# Shikimate kinase minibinder, edit by edit

The target is shikimate kinase from *Ezakiella*, the enzyme that uses ATP to phosphorylate shikimate on the way to the aromatic amino acids. The chain may be one domain of the full protein.

Target sequence: MNIVLIGLSGSGKTTVGKMLSEKVNREFFDSDFEIEKSQGKTINEIFKNGEEYFRNIETETLKTLLDKENIILASGGGIVERACNLDLLKDHYIIFLDRSVEDILKDLDETTRPLLKDEPYEILKNLSDKRREKYLSAADFIVSEATATDTVNEIIKKLKEESI

The site mixes grease and charge. Ile43, Phe47, Phe54, Ile123, Leu124 and Leu127 offer hydrophobic surface. Asp107, Glu119 and Glu122 are acidic, while Lys48, Arg55, Lys130 and Arg131 are basic. Loops around Ser9 and Arg113 to Lys117 complete it.

The binder is a 90-residue minibinder that meets this site with three helices.

Starting binder: GKPPMTKKEIRKDLLNFFGKQHQRIKRLRAEGKITEEQFEKMLNKIFFFIDLTDAVVEDLGPNPYEEQQRLKQEFKDELIKDLEEEQKKQ

Computed backbone of the complex, before any changes:
Amino acid sequence: MNIVLIGLSGSGKTTVGKMLSEKVNREFFDSDFEIEKSQGKTINEIFKNGEEYFRNIETETLKTLLDKENIILASGGGIVERACNLDLLKDHYIIFLDRSVEDILKDLDETTRPLLKDEPYEILKNLSDKRREKYLSAADFIVSEATATDTVNEIIKKLKEESI
Amino acid sequence: GKPPMTKKEIRKDLLNFFGKQHQRIKRLRAEGKITEEQFEKMLNKIFFFIDLTDAVVEDLGPNPYEEQQRLKQEFKDELIKDLEEEQKKQ
């Protein structure tokens, strides 16, 4: 059984995943990195062929990674948009890093304000609203901590409680 | 030249850019220059590029400013691509 981190871009999936890997005996993988490795191309080069092309590669990469055992996977923010990806996730332990849009933006700059009318806030909030139900439905555990350290500590506590 | 940007600065700059593109398509919709269907397609393209932001931030090479400007231009071109094709048919 693998541990899969889901959540928006900027929720800390890669950072939390690497920190968690160091504290538990599980190898870390990042789906976007593995996409680039398998294609021999950067994400920029791949997206030029359009979204559907990227999503097909993303699904195939997800299948390959989930055939491994005992890994920690940082997934793309949009993997929950495809029903077939959700089916692949069902046999694994899914952790939603439910980091608020306010906290995502606050991490970037002290001058960034979490106002409803701020341009980056509005677009991230729209995306979050679009996806939140899908993240919640897919998740086995939800973590809403403000920092990567607190997030990792809560995850480790939960994994011990469930003997994962 | 410009000073090197940190990964956080790059992410902030990209999110500001996506926010500006969002406001641009909202204005086009409010002005009746695009349909609701066209707006939703453009909005979904913005969402797709936001999904890629973590990877883009990690992929930038030794000259991240030039790469970032090229990426922004490629995104702008992709965002309006379908609209330009539809206008040619009219």

Structures and binding outcomes here are all computed, the latter from how a structure prediction model scored each interface; nothing was measured. Each mutant is compared with the incumbent, the best design so far.

## K8E + D51N

In the starting design, the binder's Lys8 (helix 1) formed a salt bridge with the target's Asp107. Asp51 (helix 2) bridged Arg55 and Arg131 and packed against Gly77.

Put simply, K8E + D51N was predicted to make this binder stick to the target far less tightly, so the incumbent stayed. The model no longer placed the mutant with confidence, leaving no new contacts to read. A likely reason is charge: Glu8 would repel Asp107, and Asn51 cannot form a salt bridge. The pair doesn't show which edit hurt more.

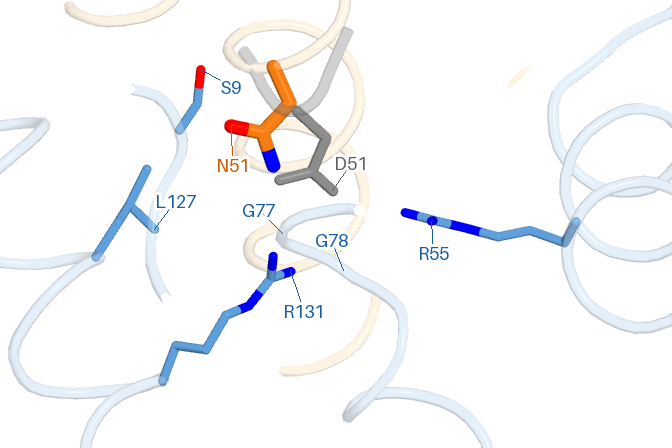
Close-up of D51N, old side chain gray and new one orange, with target residues Ser9, Arg55, Gly77, Gly78, Leu127 and Arg131 in blue. Throughout, dashed lines are the polar contacts of just the one model drawn; the description keeps to bonds found in a majority of the models.

## A55G

Ala55, on helix 2, packed against the target's Asp32 and Ile43.

Once A55G was in the sequence, predicted affinity was about unchanged, and the incumbent stayed. Gly55 only grazed Asp32. Elsewhere, the binder's Thr53 gained a hydrogen bond to Ser9, while Leu52 lost its packing on the target's Phe47. Alanine's side chain is a single methyl, so there was probably little to lose.

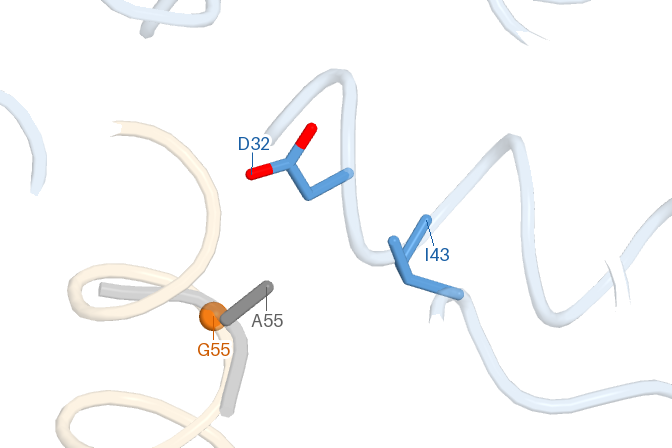
Close-up of A55G with target residues Asp32 and Ile43.

## F47K + F49Y

Both residues sit on helix 2. The binder's Phe47 lay against Ile123, Asn126, Leu127 and Lys130 of the target; Phe49 packed on the target's own Phe47.

Looked at F47K + F49Y next. Predicted call: reduces binding. The incumbent stayed. Lys47 kept Ile123 and Leu127 and gained a hydrogen bond to Asn126, but it sat near Lys130, a like charge. Tyr49 still packed on the target's Phe47. Gln23 lost Glu119, and Ile50 lost Leu127. Since Tyr49 kept its contact, the charge at 47 is the likelier problem, though the edits were never separated.

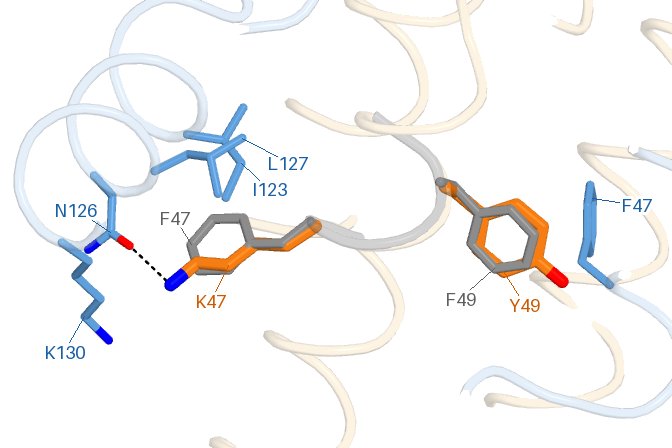
Close-up of F47K and F49Y with target residues Phe47, Ile123, Asn126, Leu127 and Lys130.

## G19A

Gly19, on helix 1, only skimmed Glu119, Pro120 and Ile123.

I'd call G19A neutral for binding the target, as a prediction; the incumbent stayed. Ala19 packed on Glu119 and Pro120, and the binder's Glu74 gained packing on Lys48, but Gln23 let go of Glu119. The small gain in surface was perhaps offset by that loss.

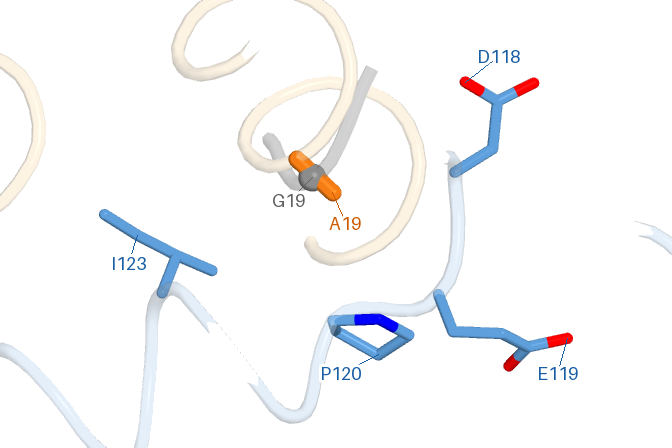
Close-up of G19A with target residues Asp118, Glu119, Pro120 and Ile123.

## I50L

Ile50, on helix 2, packed on Ile123, Leu124 and Leu127, and its backbone hydrogen-bonded to Ser9.

With I50L included, the mutant was predicted to track the incumbent closely, and the incumbent stayed. Leu50 kept only Leu127. Thr53 picked up a hydrogen bond to Ser9, and Glu74 reached the target's Phe47. Leucine is as greasy as isoleucine and about the same size, which may be why the swap was tolerated.

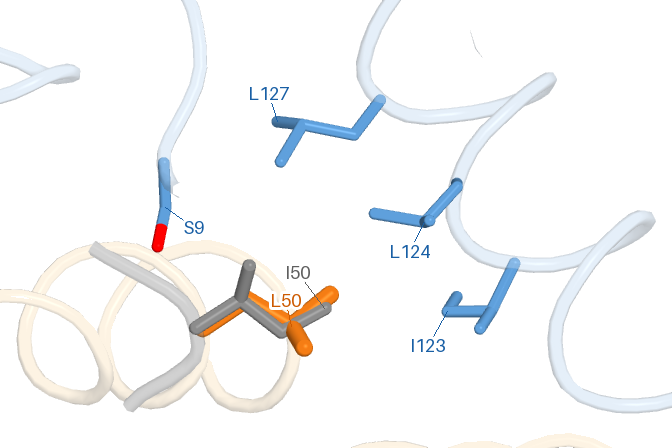
Close-up of I50L with target residues Ser9, Ile123, Leu124 and Leu127.

## G19K

Back to Gly19, with its light touch on Glu119, Pro120 and Ile123.

Put simply, G19K was predicted to leave this binder sticking to the target about as before. The incumbent stayed. Lys19 hydrogen-bonded to the backbone of Glu119 and packed on Pro120, and Asp59 gained packing on Thr42. In exchange, Gln23 lost both Glu119 and Glu122, and Ile50's backbone lost Ser9. New contacts and lost ones may simply have balanced.

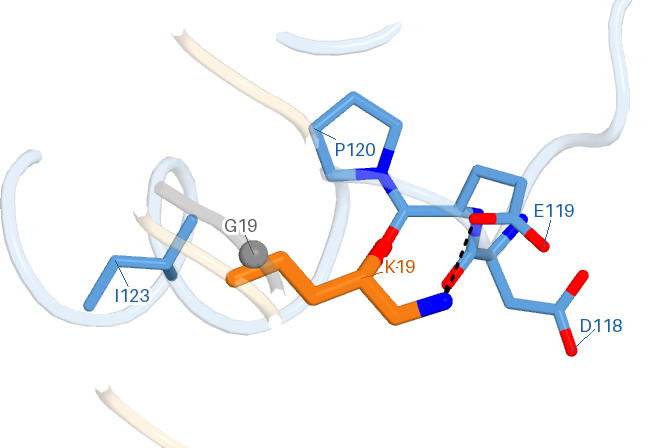
Close-up of G19K with target residues Asp118, Glu119, Pro120 and Ile123.

## Q23N + E74A

Gln23 (helix 1) packed on Glu119 and hydrogen-bonded to Glu122. Glu74 (helix 3) formed a salt bridge with Lys48.

Once Q23N + E74A was in the sequence, predicted affinity was about unchanged; the incumbent stayed. Asn23 was left with faint contact to the two glutamates, and Ala74 with a faint one to Asn44. Leu52 also lost the target's Phe47. New hydrogen bonds ran from Asp51 to the backbone of Gly78, Thr53 to Ser9, and Glu67 to Asn44. These may have made up for the lost polar contacts, but one edit could also be masking the other.

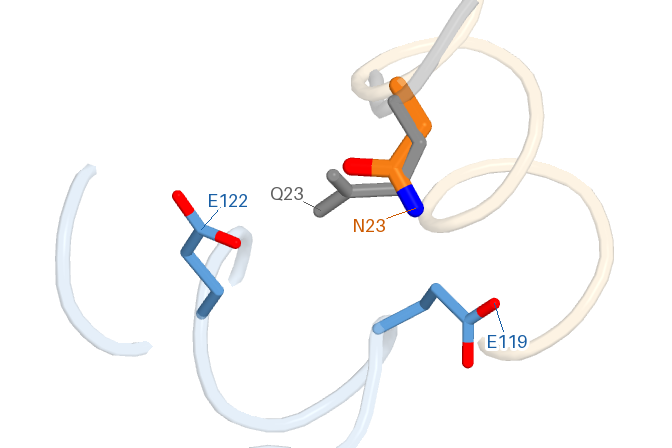
Close-up of Q23N with target residues Glu119 and Glu122.

## F48R + D54L

Both sit on helix 2. The binder's Phe48 packed on Phe47, Glu51, Phe54 and Arg55. Asp54 hydrogen-bonded to Ser9 and to the backbone of Gly10.

Looked at F48R + D54L as a pair. Predicted call: reduces binding. The incumbent stayed. The whole binder shifted. Arg48 held on to Phe47 and Glu51 only, and Leu54 merely packed on Ser9. Lys12 lost Leu108, Phe49 lost the target's Phe47, Ile50's backbone lost Ser9, and Arg70 came near Lys48, a like charge. Leucine's side chain cannot hydrogen-bond, a plausible part of the cost, but the edits can't be told apart.

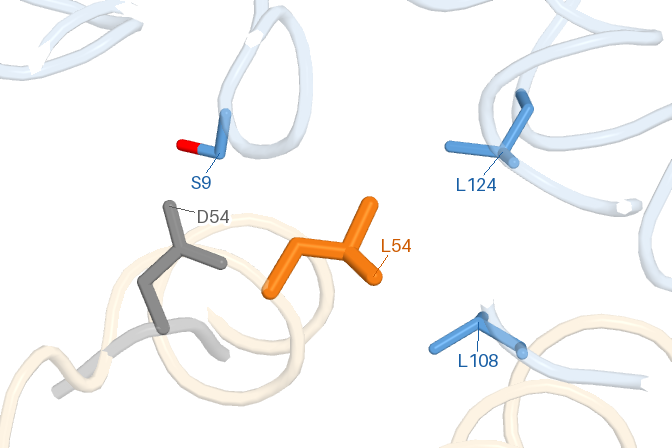
Close-up of D54L, with the old binder laid onto the new pose and target residues Ser9, Leu108 and Leu124.

## K20S + P64S

Lys20, on helix 1, only brushed Glu119. Pro64, in a loop, had no steady target contact.

I'd call K20S + P64S a winner for binding the target, on the prediction, and it became the new incumbent. Ser20 still only brushed Glu119, and Ser64 touched nothing steadily. The gains were elsewhere on helix 1: Glu9 packed on Thr111 and Arg113, and Lys12 hydrogen-bonded to the backbone of Thr111. Nothing at the edited positions explains the improvement, and neither edit can be credited alone.

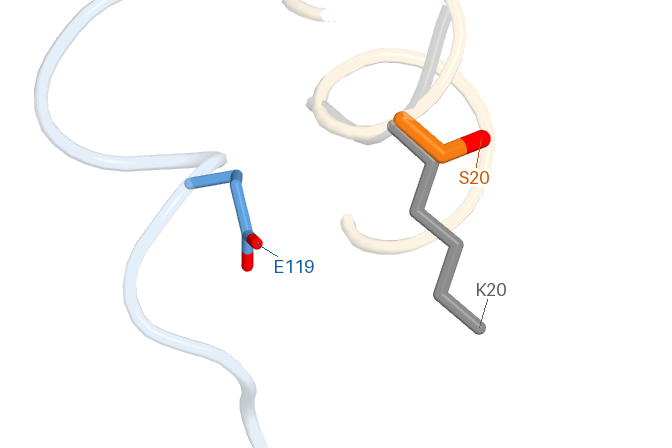
Close-up of K20S with target residue Glu119.

## A55G, on the current incumbent

Ala55 again packed on Asp32 and Ile43, now in a binder carrying K20S + P64S.

With A55G included, the mutant was predicted to track the incumbent closely, so the incumbent stayed. This time Gly55's backbone hydrogen-bonded to Asp32, Val56 packed on Ile43, and the binder's Phe75 packed on the target's Phe47. As before, losing one methyl seems to matter little.

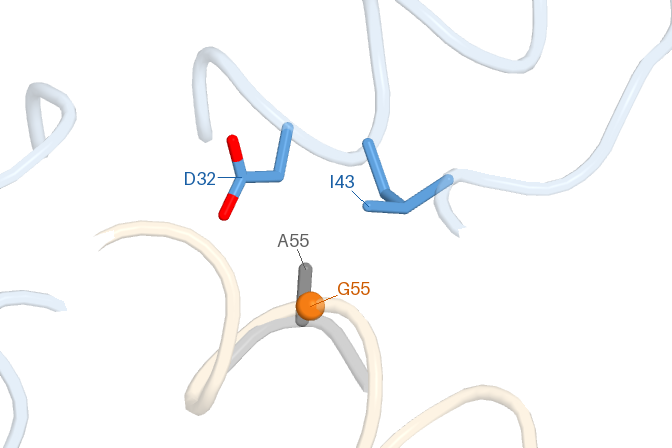
Close-up of A55G with target residues Asp32 and Ile43.

## K72M

Lys72, on helix 3, had no steady contact with the target.

Put simply, K72M was predicted to make this binder stick to the target more tightly, and it joined K20S + P64S in the incumbent. Met72 made no steady contact either. Lys12 gained packing on Leu115, Phe75 on the target's Phe47, and Glu78 on Lys48, while Ile50 lost Ile123. The edit stands alone, so the credit is its own, but the contacts don't show how it works.

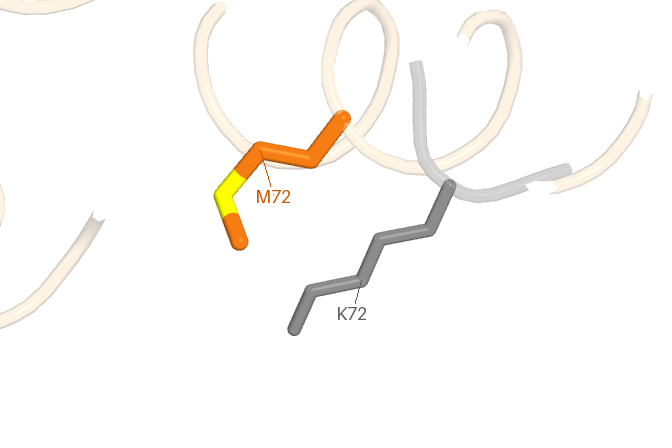
Close-up of K72M, with the old binder laid onto the new pose and no target residue close enough to be drawn.

## F48W

The binder's Phe48 packed on Phe47, Glu51, Phe54 and Arg55 of the target.

Once F48W was in the sequence, predicted affinity was about unchanged; the incumbent stayed. Trp48 kept all but Arg55 and added Gly50. Glu9 gained a salt bridge with Arg113 and Asp59 a hydrogen bond to the backbone of Ile43, while Glu78 lost Lys48. One large aromatic replaced another, which probably explains the small effect.

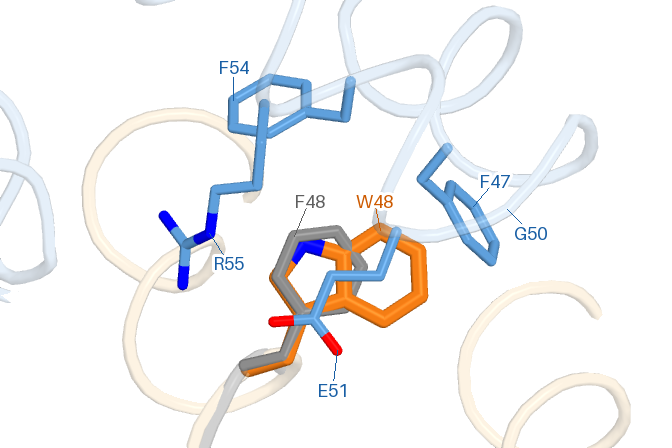
Close-up of F48W with target residues Phe47, Gly50, Glu51, Phe54 and Arg55.

## N16P + D59E

Asn16, on helix 1, hydrogen-bonded to the backbone of Leu115 and Lys117 and packed on Leu116 and Lys117. Asp59, on helix 2, sat near Glu36, a like charge.

Looked at N16P + D59E together. Predicted call: reduces binding. The incumbent stayed. Pro16 kept only a faint touch on Pro120. Glu59 remained near Glu36 but gained packing and a hydrogen bond at Thr42. Lys8 lost its salt bridge with Asp107, and Lys12 lost Pro114, though Leu15 gained Leu108. Proline's side chain cannot hydrogen-bond, so N16P is the likelier culprit, but that is unproven.

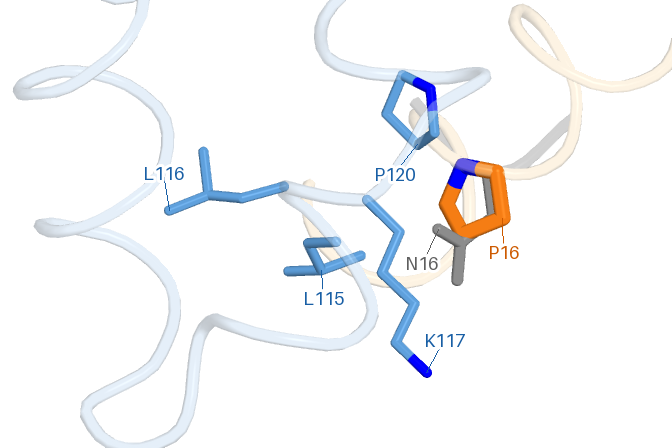
Close-up of N16P with target residues Leu115, Leu116, Lys117 and Pro120.

## F48V

Phe48 once more, with the same four neighbors: Phe47, Glu51, Phe54 and Arg55.

I'd call F48V neutral for binding the target, again as a prediction, and the incumbent stayed. Val48 kept Phe47 and Glu51 but lost the other two. Phe75 moved from the target's Phe47 to Asn44, and Glu78 lost Phe47 as well. Valine is smaller but still hydrophobic, which may be enough here.

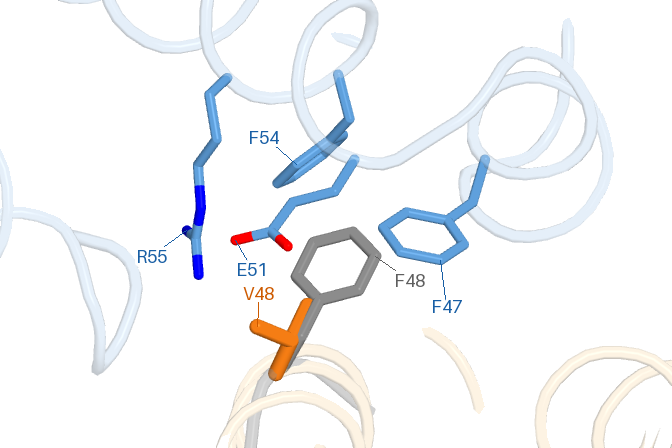
Close-up of F48V with target residues Phe47, Glu51, Phe54 and Arg55.

## F75W

The binder's Phe75, on helix 3, packed on the target's Phe47.

With F75W included, the mutant was predicted to track the incumbent closely, and the incumbent stayed. Trp75 kept Phe47 and added Asn44. Ile50 regained Ile123 and Val56 gained Ile43, but Lys8 lost its salt bridge with Asp107, Leu52 lost Phe47, and Glu78 lost Lys48. The larger aromatic ring's extra contact was probably offset by those losses.

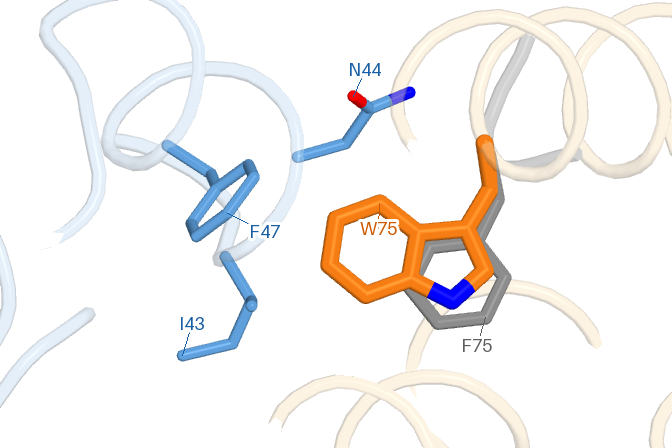
Close-up of F75W with target residues Ile43, Asn44 and Phe47.

## The final design

The best design carries K20S + P64S + K72M and was predicted to bind far better than the start.

Final binder: GKPPMTKKEIRKDLLNFFGSQHQRIKRLRAEGKITEEQFEKMLNKIFFFIDLTDAVVEDLGPNSYEEQQRLMQEFKDELIKDLEEEQKKQ

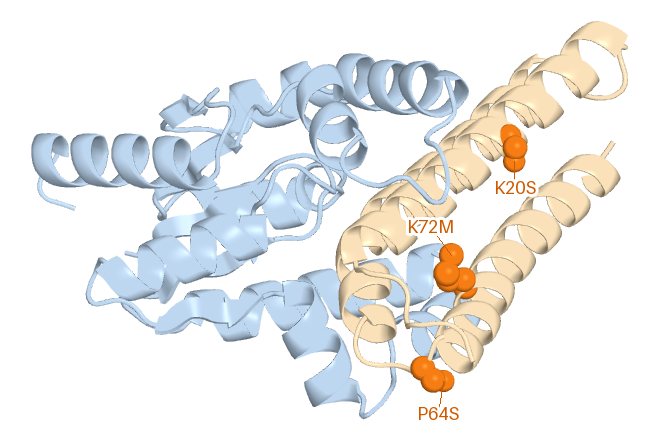
The whole final complex, target pale blue and binder pale orange, with the side chains that differ from the start shown as orange spheres.

## What this target wants from a binder

The predictions favor a greasy helix 2. Position 47 should probably stay hydrophobic against Ile123 and Leu127, since lysine there was part of a losing pair. Position 48 accepted Phe, Trp or Val, and position 50 accepted Ile or Leu. Position 75 on helix 3 suits an aromatic against the target's Phe47.

Charge should complement the target: basic at 8 and 26, facing Asp107 and Glu122, and acidic at 51, facing Arg55 and Arg131. Reversing 8 while neutralizing 51 was the costliest change predicted, though not every salt bridge looked essential. Asp54 and Asn16 supply hydrogen bonds to the loops, and both pairs that removed one scored worse, so keeping them is the cautious choice.

Positions 19 and 55 look tolerant. Avoid like charges facing each other, and avoid swapping loop-binding polar side chains for ones that cannot hydrogen-bond. Finally, positions with little or no target contact, such as 20, 64 and 72, are still worth testing: the predicted gains came from there, for reasons the contacts don't reveal.